# Swapping side chains on a nanobody against a phasin domain

The target was a phasin domain-containing protein from Hyphomicrobiales, and the binder was a 118-residue nanobody.

Target sequence: MEKPQTDDINVQMLKLRTALPIWGVEASDLVELARNAERAAASVDERTLQRMRALIETTTGWHNTLLYWEEQHAAPAMSADIRVLRASLNAMRSEVASAAMMFQK

Starting design: EVQLVESGGGLVQPGGSLTLSCAASGFISSNDLLAWYRQAPGKKRELVAAINNDGYAGYMDSVKGRFTISRDNAKNSVYLQMNSLRAEDTAVYYCARITGYRFDADSWGQGTLVTVSS

Computed backbone of the complex, before any changes:
């Protein structure tokens, strides 16, 4: 079976830029839930942990994809945009991962 | 399940304007994007514009500055205002739902034809 053609880099960048603010809201909500649980000396529920893991996986995957495109010079006209998006993804992942670490051990 | 119905297509002269509408029925997650795609005869279907649940919009370079995507969450509808239309904008326009972290376009309307011709 021939796989469908993946969208070109411009299309993927548009989709990522459009989705990223929603992922930012999710990251902020998850960090707040973690801080509230920490203040209450409580745990977070499994659905919240699953949301954290999913966001960490997604932001890691896209960060690595953007890094690959940058290293291959696949979209040189967009290299500044790629770097900004990589930094945003890495910051988001780091915040959520730190929050998840409070409850994973 | 989501059903999407486009409307508003027609014949318009170069430089003209047209507004497309898409009515959605069924559940659209706050993490989904809504989008307009288009397909000209003999060409691949291509993304035109996308919009997230908070109203943040993105545009392909070919339409940036000329087209505006918007949505009305209360009416479960998405719109495409097309200005400064050109012959190369002639296509069937499709409303779509883009889901998941891989950005799959998994639900489509039947399309509405826009013809830009003198």
């Amino acid at each position: 079976m021939e796989k469908p053609q993946t969208d070109d880099i411009n299309v993927q960048m548009l989709k990522l830029r459009t989705a990223l603010p929603i992922w930012g809201v999710e990251a902020s909500d998850l960090v707040e839930l973690a801080r509230n649980a920490e203040r209450a000396a409580a745990s977070v529920d499994e659905r919240t942990l699953q949301r954290m893991r999913a966001l960490i996986e997604t932001t890691t995957g896209w960060h690595n994809t953007l890094l690959y495109w940058e290293e291959q010079h696949a979209a040189p006209a967009m290299s500044a945009d790629i770097r900004v998006l990589r930094a945003s993804l890495n910051a988001m992942r780091s915040e959520v991962a730190s929050a998840a670490m409070m409850f994973q051990k | 399940e989501v059903q999407l119905v486009e409307s508003g297509g027609g014949l318009v002269q170069p430089g003209g304007s047209l507004t497309l509408s898409c009515a959605a029925s069924g559940f659209i997650s706050s993490n989904d994007l809504l989008a307009w795609y288009r397909q000209a005869p003999g060409k691949k279907r291509e993304l035109v514009a996308a919009i997230n649940n908070d109203g943040y919009a993105g545009y392909m370079d070919s339409v940036k500055g000329r087209f505006t995507i918007s949505r009305d969450n209360a009416k479960n509808s998405v719109y495409l205002q097309m200005n400064s239309l050109r012959a190369e904008d002639t296509a069937v326009y499709y409303c779509a739902r883009i889901t998941g972290y891989r950005f799959d376009a998994d639900s489509w309307g039947q399309g509405t034809l826009v013809t830009v011709s003198s």

All structures and changes in binding were computed, and none was checked by experiment. Numbering runs sequentially along each chain, not by an antibody scheme.

The starting design sat against the target's helices using all three binding loops. In CDR1, Leu33 rested on target Lys15, Thr18 and Ala19. In CDR2, Asn52, Asp54 and Tyr56 covered target Thr18, Pro21 and Ile22. In CDR3, Tyr101 and Phe103 reached target Trp23 and Trp62. The framework also took part: Tyr37 hydrogen-bonded to target Lys15, while Leu47 and Met60 lay against target Val11 and Leu14.

## Round 1: Tyr59Phe and Tyr101Leu

Binder Tyr59 grazed target Leu14, while Tyr101 lay against target Trp23 and Thr58 and hydrogen-bonded through its backbone to Trp62. The predicted verdict on these swaps was destabilizing for binding. No reliable pose emerged, so losing the ring at 101 is only a plausible cause.

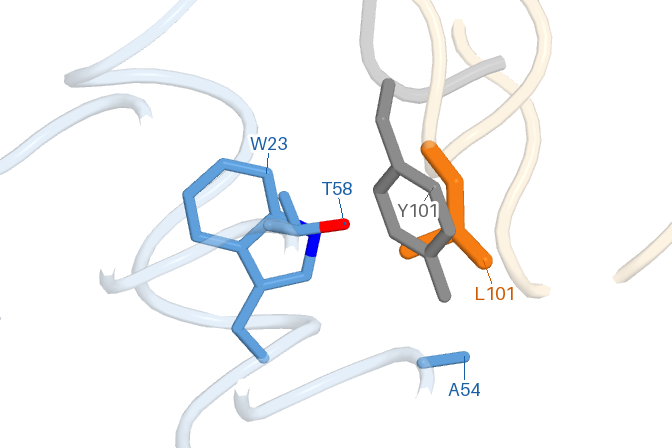
Tyr101Leu, with the old side chain in gray, the new one in orange, and target Trp23, Ala54 and Thr58 in blue. These views use one predicted model apiece and draw its polar contacts as dashes; a bond that most other predictions lack is treated as absent in the text.

## Round 2: Tyr101Ser and Phe103Ile

This pair replaced Tyr101 along with Phe103, which nestled among target Lys15, Leu16, Ala19, Trp23 and Trp62. It was computed to be unfavorable. The variant's placement was uncertain, but removing two rings probably sacrificed nonpolar packing.

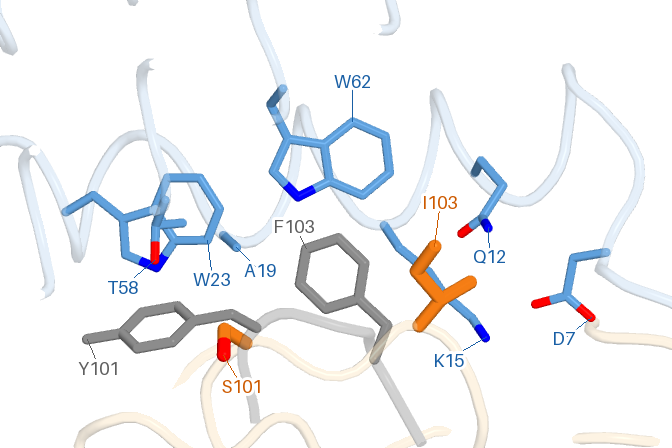
Phe103Ile and Tyr101Ser laid onto the earlier pose, near target Lys15, Trp23, Thr58 and Trp62.

## Round 3: Asn31Asp and Gly58Met

Binder Asn31 brushed target Ile22, and Gly58 skimmed target Leu14 and Thr18. The variant was predicted to perform worse than the start. Without a dependable pose, contacts could not explain why.

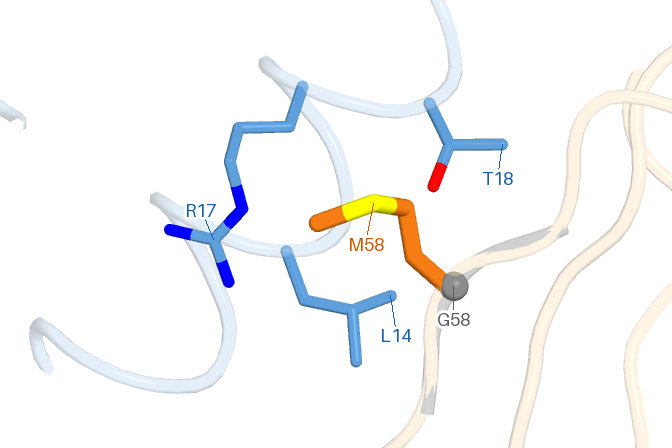
Gly58Met laid onto the earlier pose, beside target Leu14, Arg17 and Thr18.

## Round 4: Leu33Ile and Ala50Tyr

Binder Leu33 pressed on target Lys15, Thr18 and Ala19, while Ala50 just reached target Leu14 and Thr18. In modelled binding, the swaps were a step backward. The pose was unresolved, though tyrosine may have been too large for alanine's space.

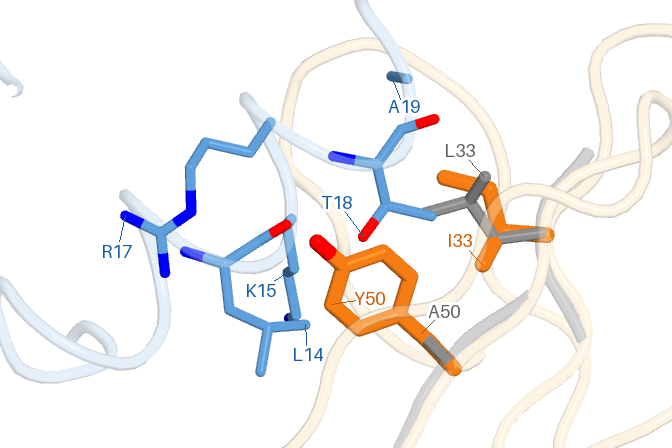
Ala50Tyr and Leu33Ile laid onto the earlier pose, with target Leu14, Lys15, Thr18 and Ala19.

## Round 5: Gly58Asn and Ile98Asp

Binder Gly58 offered no side chain to target Leu14 and Thr18, and Ile98 leaned on target Lys15. The swaps yielded a binder expected to grip far more firmly, and it became the best design so far.

Asn58 packed against target Leu14 and hydrogen-bonded to Thr18, Asp98 formed a salt bridge with target Lys15, and Tyr101 picked up target Ala54. Either new polar interaction could have helped, but this round did not separate them.

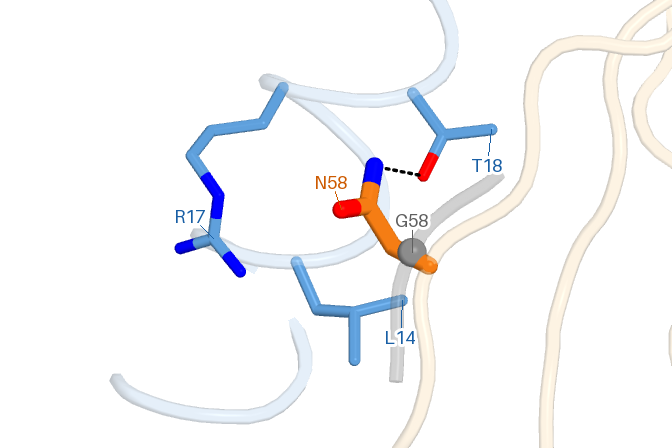
Gly58Asn beside target Leu14, Arg17 and Thr18.

## Round 6: Ile51Phe and Tyr101Gln

Binder Ile51 scarcely met target Thr18, whereas Tyr101 covered target Trp23, Ala54 and Thr58. The computed verdict was destabilizing for binding relative to the round 5 design. Phe51 stayed marginal, and Gln101 only skimmed target Glu57, Thr58 and Trp62. New backbone hydrogen bonds elsewhere apparently did not offset the packing lost here and at target Leu14.

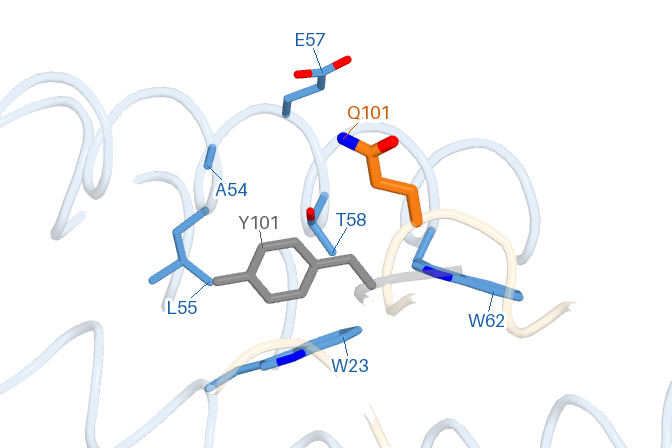
Tyr101Gln among target Trp23, Ala54, Glu57, Thr58 and Trp62.

## Round 7: Asn31Pro and Phe103Trp

Binder Asn31 lightly touched target Ile22 and Trp23, and Phe103 occupied the patch around target Leu16, Trp23 and Trp62. The prediction for this pair was unfavorable.

The pose shifted. Pro31 met target Trp23, but Trp103 lay against target Glu2, Lys3 and Pro4, and Tyr101 traded away its earlier packing partners. Tryptophan may have been too bulky for the original site.

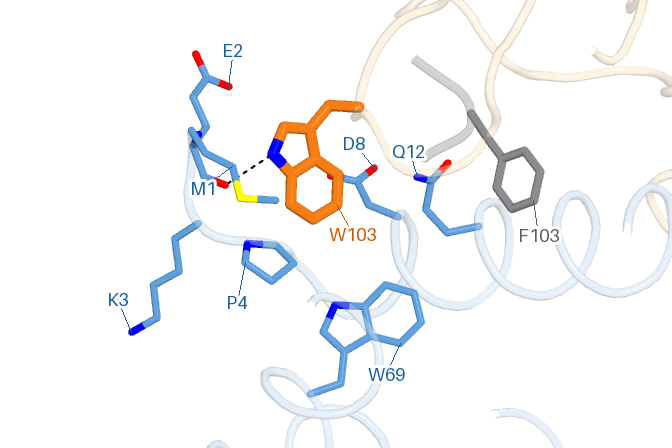
Phe103Trp near target Glu2, Lys3 and Pro4, with the old binder laid onto the new pose.

## Round 8: Asp98Thr and Tyr101Trp

Binder Asp98 paired with target Lys15, and Tyr101 rested on target Trp23, Ala54 and Thr58. The variant was predicted to perform far worse than the best design so far. Thr98 hardly reached the lysine, while Trp101 packed against target Thr58, Gly61 and Trp62. Both the lost salt bridge and the ring's departure from target Trp23 could have contributed.

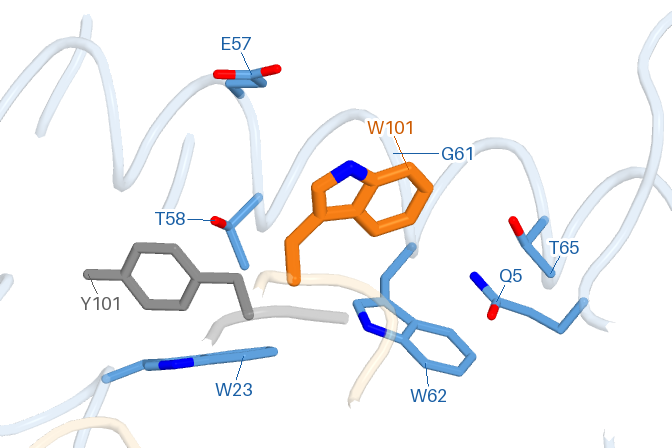
Tyr101Trp with target Trp23, Thr58, Gly61 and Trp62.

## Round 9: Asn58Tyr and Phe103Leu

Binder Asn58 hydrogen-bonded to target Thr18, and Phe103 touched target Trp23 and Trp62. For predicted binding, this was a large step backward. No trustworthy pose resulted, but tyrosine may not have fitted where the compact asparagine did.

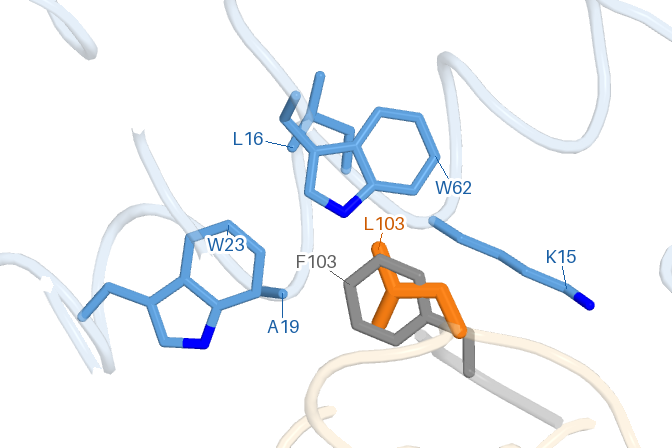
Phe103Leu among target Lys15, Leu16, Ala19, Trp23 and Trp62.

## Round 10: Asn52Met and Phe103Gln

Binder Asn52 hydrogen-bonded to the backbone of target Thr18, while Phe103 sat in its largely nonpolar patch. The resulting binder was expected to hold far less firmly.

In a shifted pose, Met52 touched target Thr18, Ala19 and Ile22 without that bond. Gln103 kept contact with target Trp62 and bonded to Gln12 and Thr65. Each side chain probably had the wrong polarity for its original site.

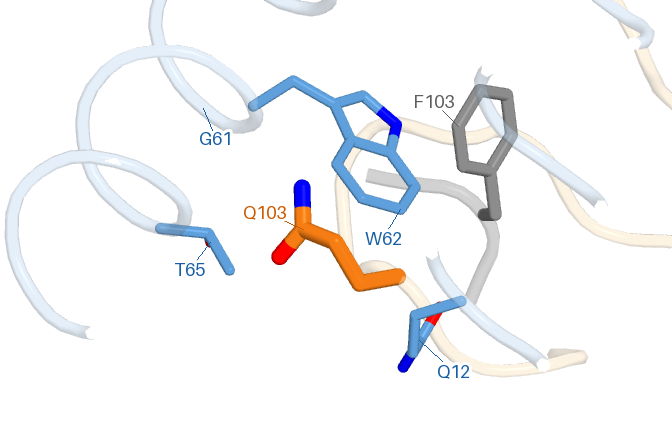
Phe103Gln near target Gln12, Trp62 and Thr65, with the old binder laid onto the new pose.

## Round 11: Asn52Trp and Phe103Ile

The same binder residues changed again: Asn52, beside target Thr18 and Ile22, and Phe103, beside target Trp23 and Trp62. The modelled verdict was strongly destabilizing for binding. Placement was uncertain, though a bulky tryptophan seems unlikely to reproduce asparagine's close approach to the target backbone.

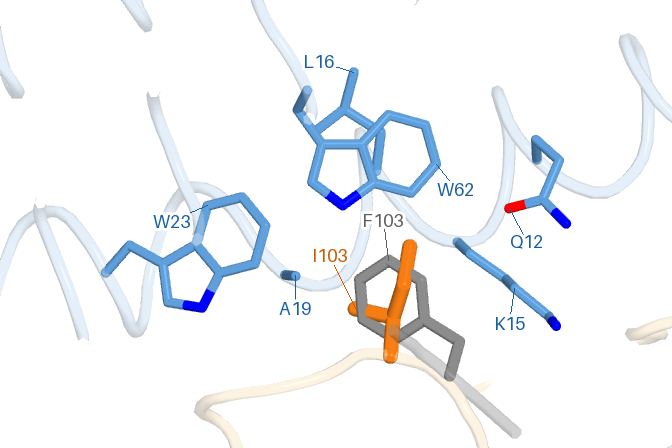
Phe103Ile with target Lys15, Leu16, Ala19, Trp23 and Trp62.

## Round 12: Leu33Tyr and Asn53Trp

Binder Leu33 lay over target Lys15, Thr18 and Ala19, and Asn53 grazed target Ile22. The pair was computed to be highly unfavorable. There was no convincing pose, but two larger side chains may have crowded the helix.

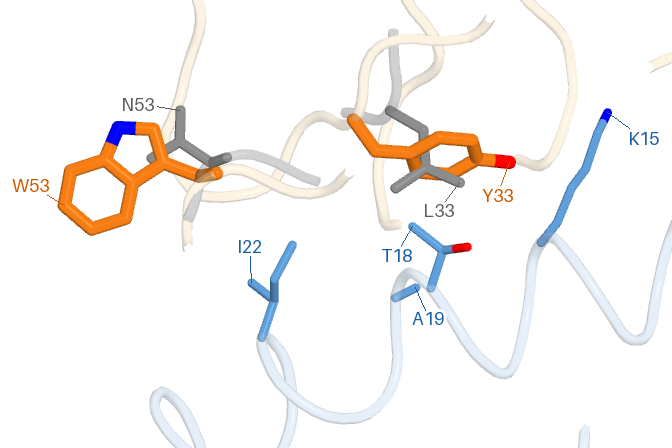
Leu33Tyr and Asn53Trp beside target Lys15, Thr18, Ala19 and Ile22.

## Round 13: Asp98Trp and Phe103Leu

Binder Asp98 and Phe103 both contacted target Lys15, by salt bridge and packing respectively. The variant was predicted to perform about on par with the best design so far, and was not carried forward.

Trp98 packed against that lysine, although binder Leu33 and Tyr37 lost hold of it. Leu103 made a backbone hydrogen bond to it and still touched target Trp23 and Trp62. Apparently neither the salt bridge nor a ring at 103 was essential.

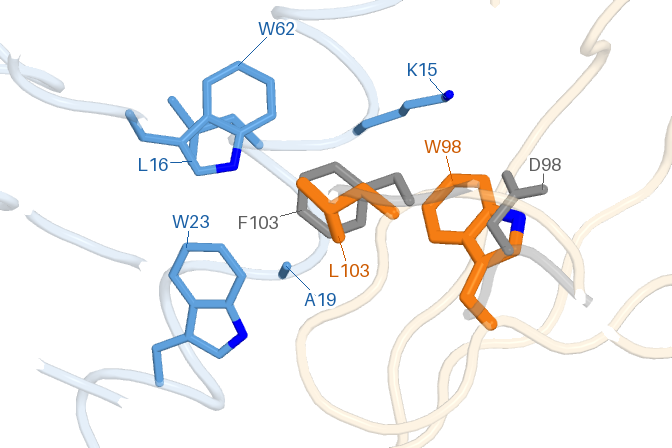
Phe103Leu and Asp98Trp with target Lys15, Trp23 and Trp62.

## Round 14: Asn31Lys and Phe103Leu

Binder Asn31 only brushed target Ile22 and Trp23, while Phe103 filled its usual patch. In predicted binding, the pair was an improvement, and both swaps were kept.

Lys31 lay along target Ile22 and formed a salt bridge with Glu26. Leu103 retained most of phenylalanine's packing and made a backbone hydrogen bond to target Lys15. The new charge pair is a plausible contributor, though it was not tested alone.

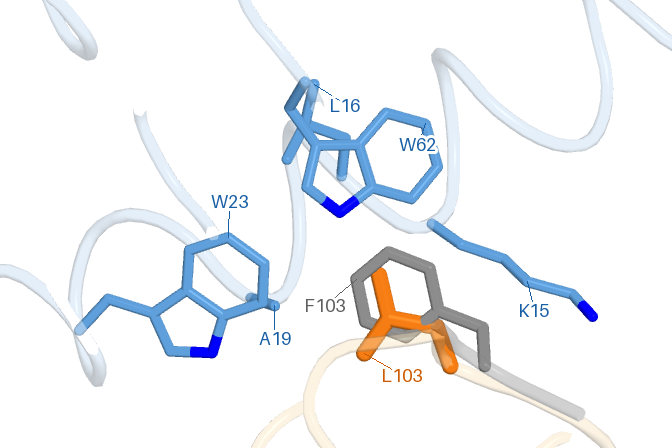
Phe103Leu beside target Lys15, Leu16, Ala19, Trp23 and Trp62.

## Round 15: Leu33Lys and Arg102Lys

Binder Leu33 sat against target Lys15, Thr18 and Ala19, and Arg102 skimmed target Gln12 and Trp62. This variant was expected to grip far less firmly than the round 14 design. Its pose was unreliable, but a positive charge at 33 may have repelled target Lys15.

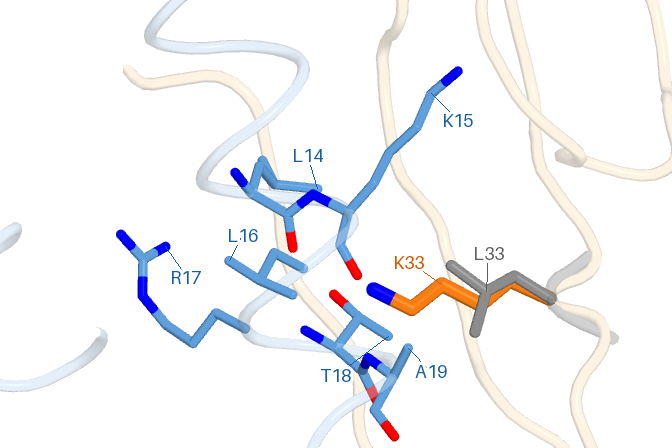
Leu33Lys laid onto the earlier pose, near target Lys15, Thr18 and Ala19.

## Round 16: Asn52Tyr and Tyr56Glu

Binder Asn52 bonded to the backbone of target Thr18, and Tyr56 covered target Thr18 and Pro21. The predicted verdict was strongly destabilizing for binding. With no clear pose, the loss of a hydrogen bond and of ring packing against proline remains a tentative explanation.

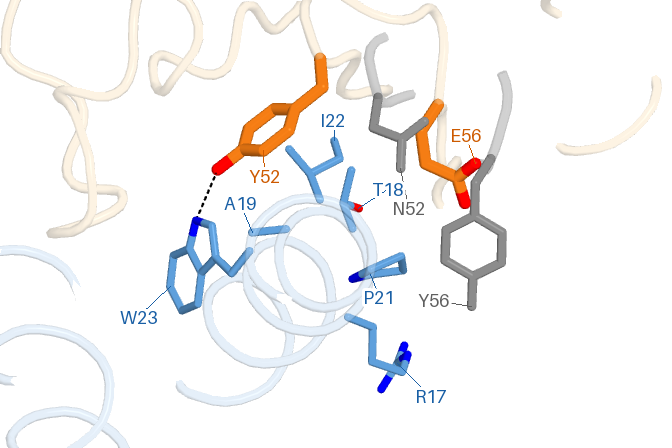
Asn52Tyr and Tyr56Glu near target Thr18, Pro21 and Ile22.

## Round 17: Asn52Tyr and Asn58Gly

Both binder asparagines hydrogen-bonded to target Thr18. Replacing them was computed to be very unfavorable. The variant could not be placed reliably, but it probably lost both bonds and added awkward bulk at 52.

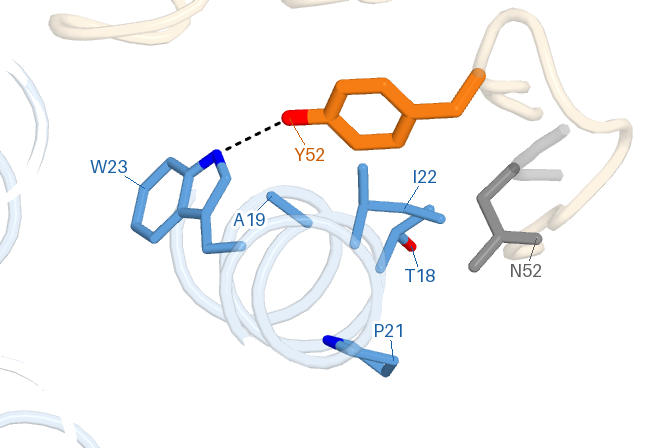
Asn52Tyr beside target Thr18, Ala19, Pro21 and Ile22.

## Round 18: Asp98Ile and Arg102Thr

Binder Asp98 held its salt bridge to target Lys15, while Arg102 made only glancing contact with target Gln12 and Trp62. The variant was predicted to perform better than the best design so far, and replaced it.

The restored Ile98 packed against the lysine, Thr102 grazed target Trp62, and the backbone of binder Gly100 gained a hydrogen bond to target Trp23. Binder Tyr37 lost its bond to the lysine, and Leu103 left target Ala19. Nonpolar contact with lysine's carbon chain, an adjusted loop, or both may have outweighed the lost interactions.

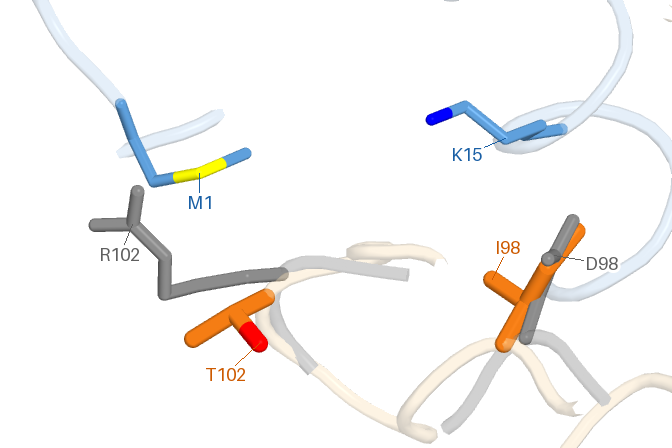
Asp98Ile and Arg102Thr with target Met1 and Lys15.

## Round 19: Asn52Asp and Asn58Gly

Besides bonding to target Thr18, binder Asn52 and Asn58 touched target Ile22 and Leu14 respectively. In modelled binding, the swaps were a step backward. Asp52 kept only its contact with target Ile22, and Gly58 hardly reached the helix. Both hydrogen bonds vanished, likely because charged aspartate cannot donate one and glycine has no side chain.

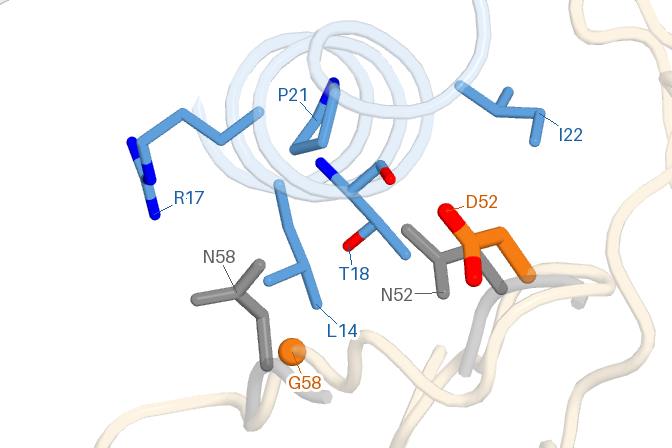
Asn52Asp and Asn58Gly near target Leu14, Thr18 and Ile22.

## The final design

The round 18 design was the best overall, with predicted binding far better than the start. It carried Asn31Lys, Gly58Asn, Arg102Thr and Phe103Leu, with position 98 back at isoleucine.

Final sequence: EVQLVESGGGLVQPGGSLTLSCAASGFISSKDLLAWYRQAPGKKRELVAAINNDGYANYMDSVKGRFTISRDNAKNSVYLQMNSLRAEDTAVYYCARITGYTLDADSWGQGTLVTVSS

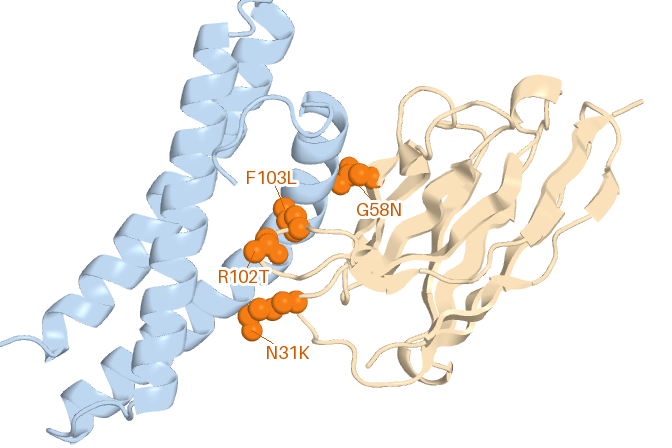
The whole final complex, with the target in pale blue, the binder in pale orange, and side chains that differ from the start as orange spheres.

## What this target wants from a binder

Because swaps came in pairs, preferences at single positions are inferences. The predictions favor compact hydrogen-bonding side chains around target Thr18, supplied by binder Asn52 and Asn58. Nearby, they favor leucine at binder position 33, a Tyr56 ring against target Pro21, and a long, positive Lys31 reaching target Glu26. Framework Leu47 and Met60 provide nonpolar cover for target Val11 and Leu14.

Around target Trp23 and Trp62, the predictions favor tyrosine at binder position 101 and leucine or phenylalanine at 103. Binder position 98 can meet target Lys15 through either nonpolar packing or a salt bridge.

The computed results argue against replacing Asn52, Asn58 or Tyr101, putting bulk or positive charge at 33, and using tryptophan, glutamine or isoleucine at 103.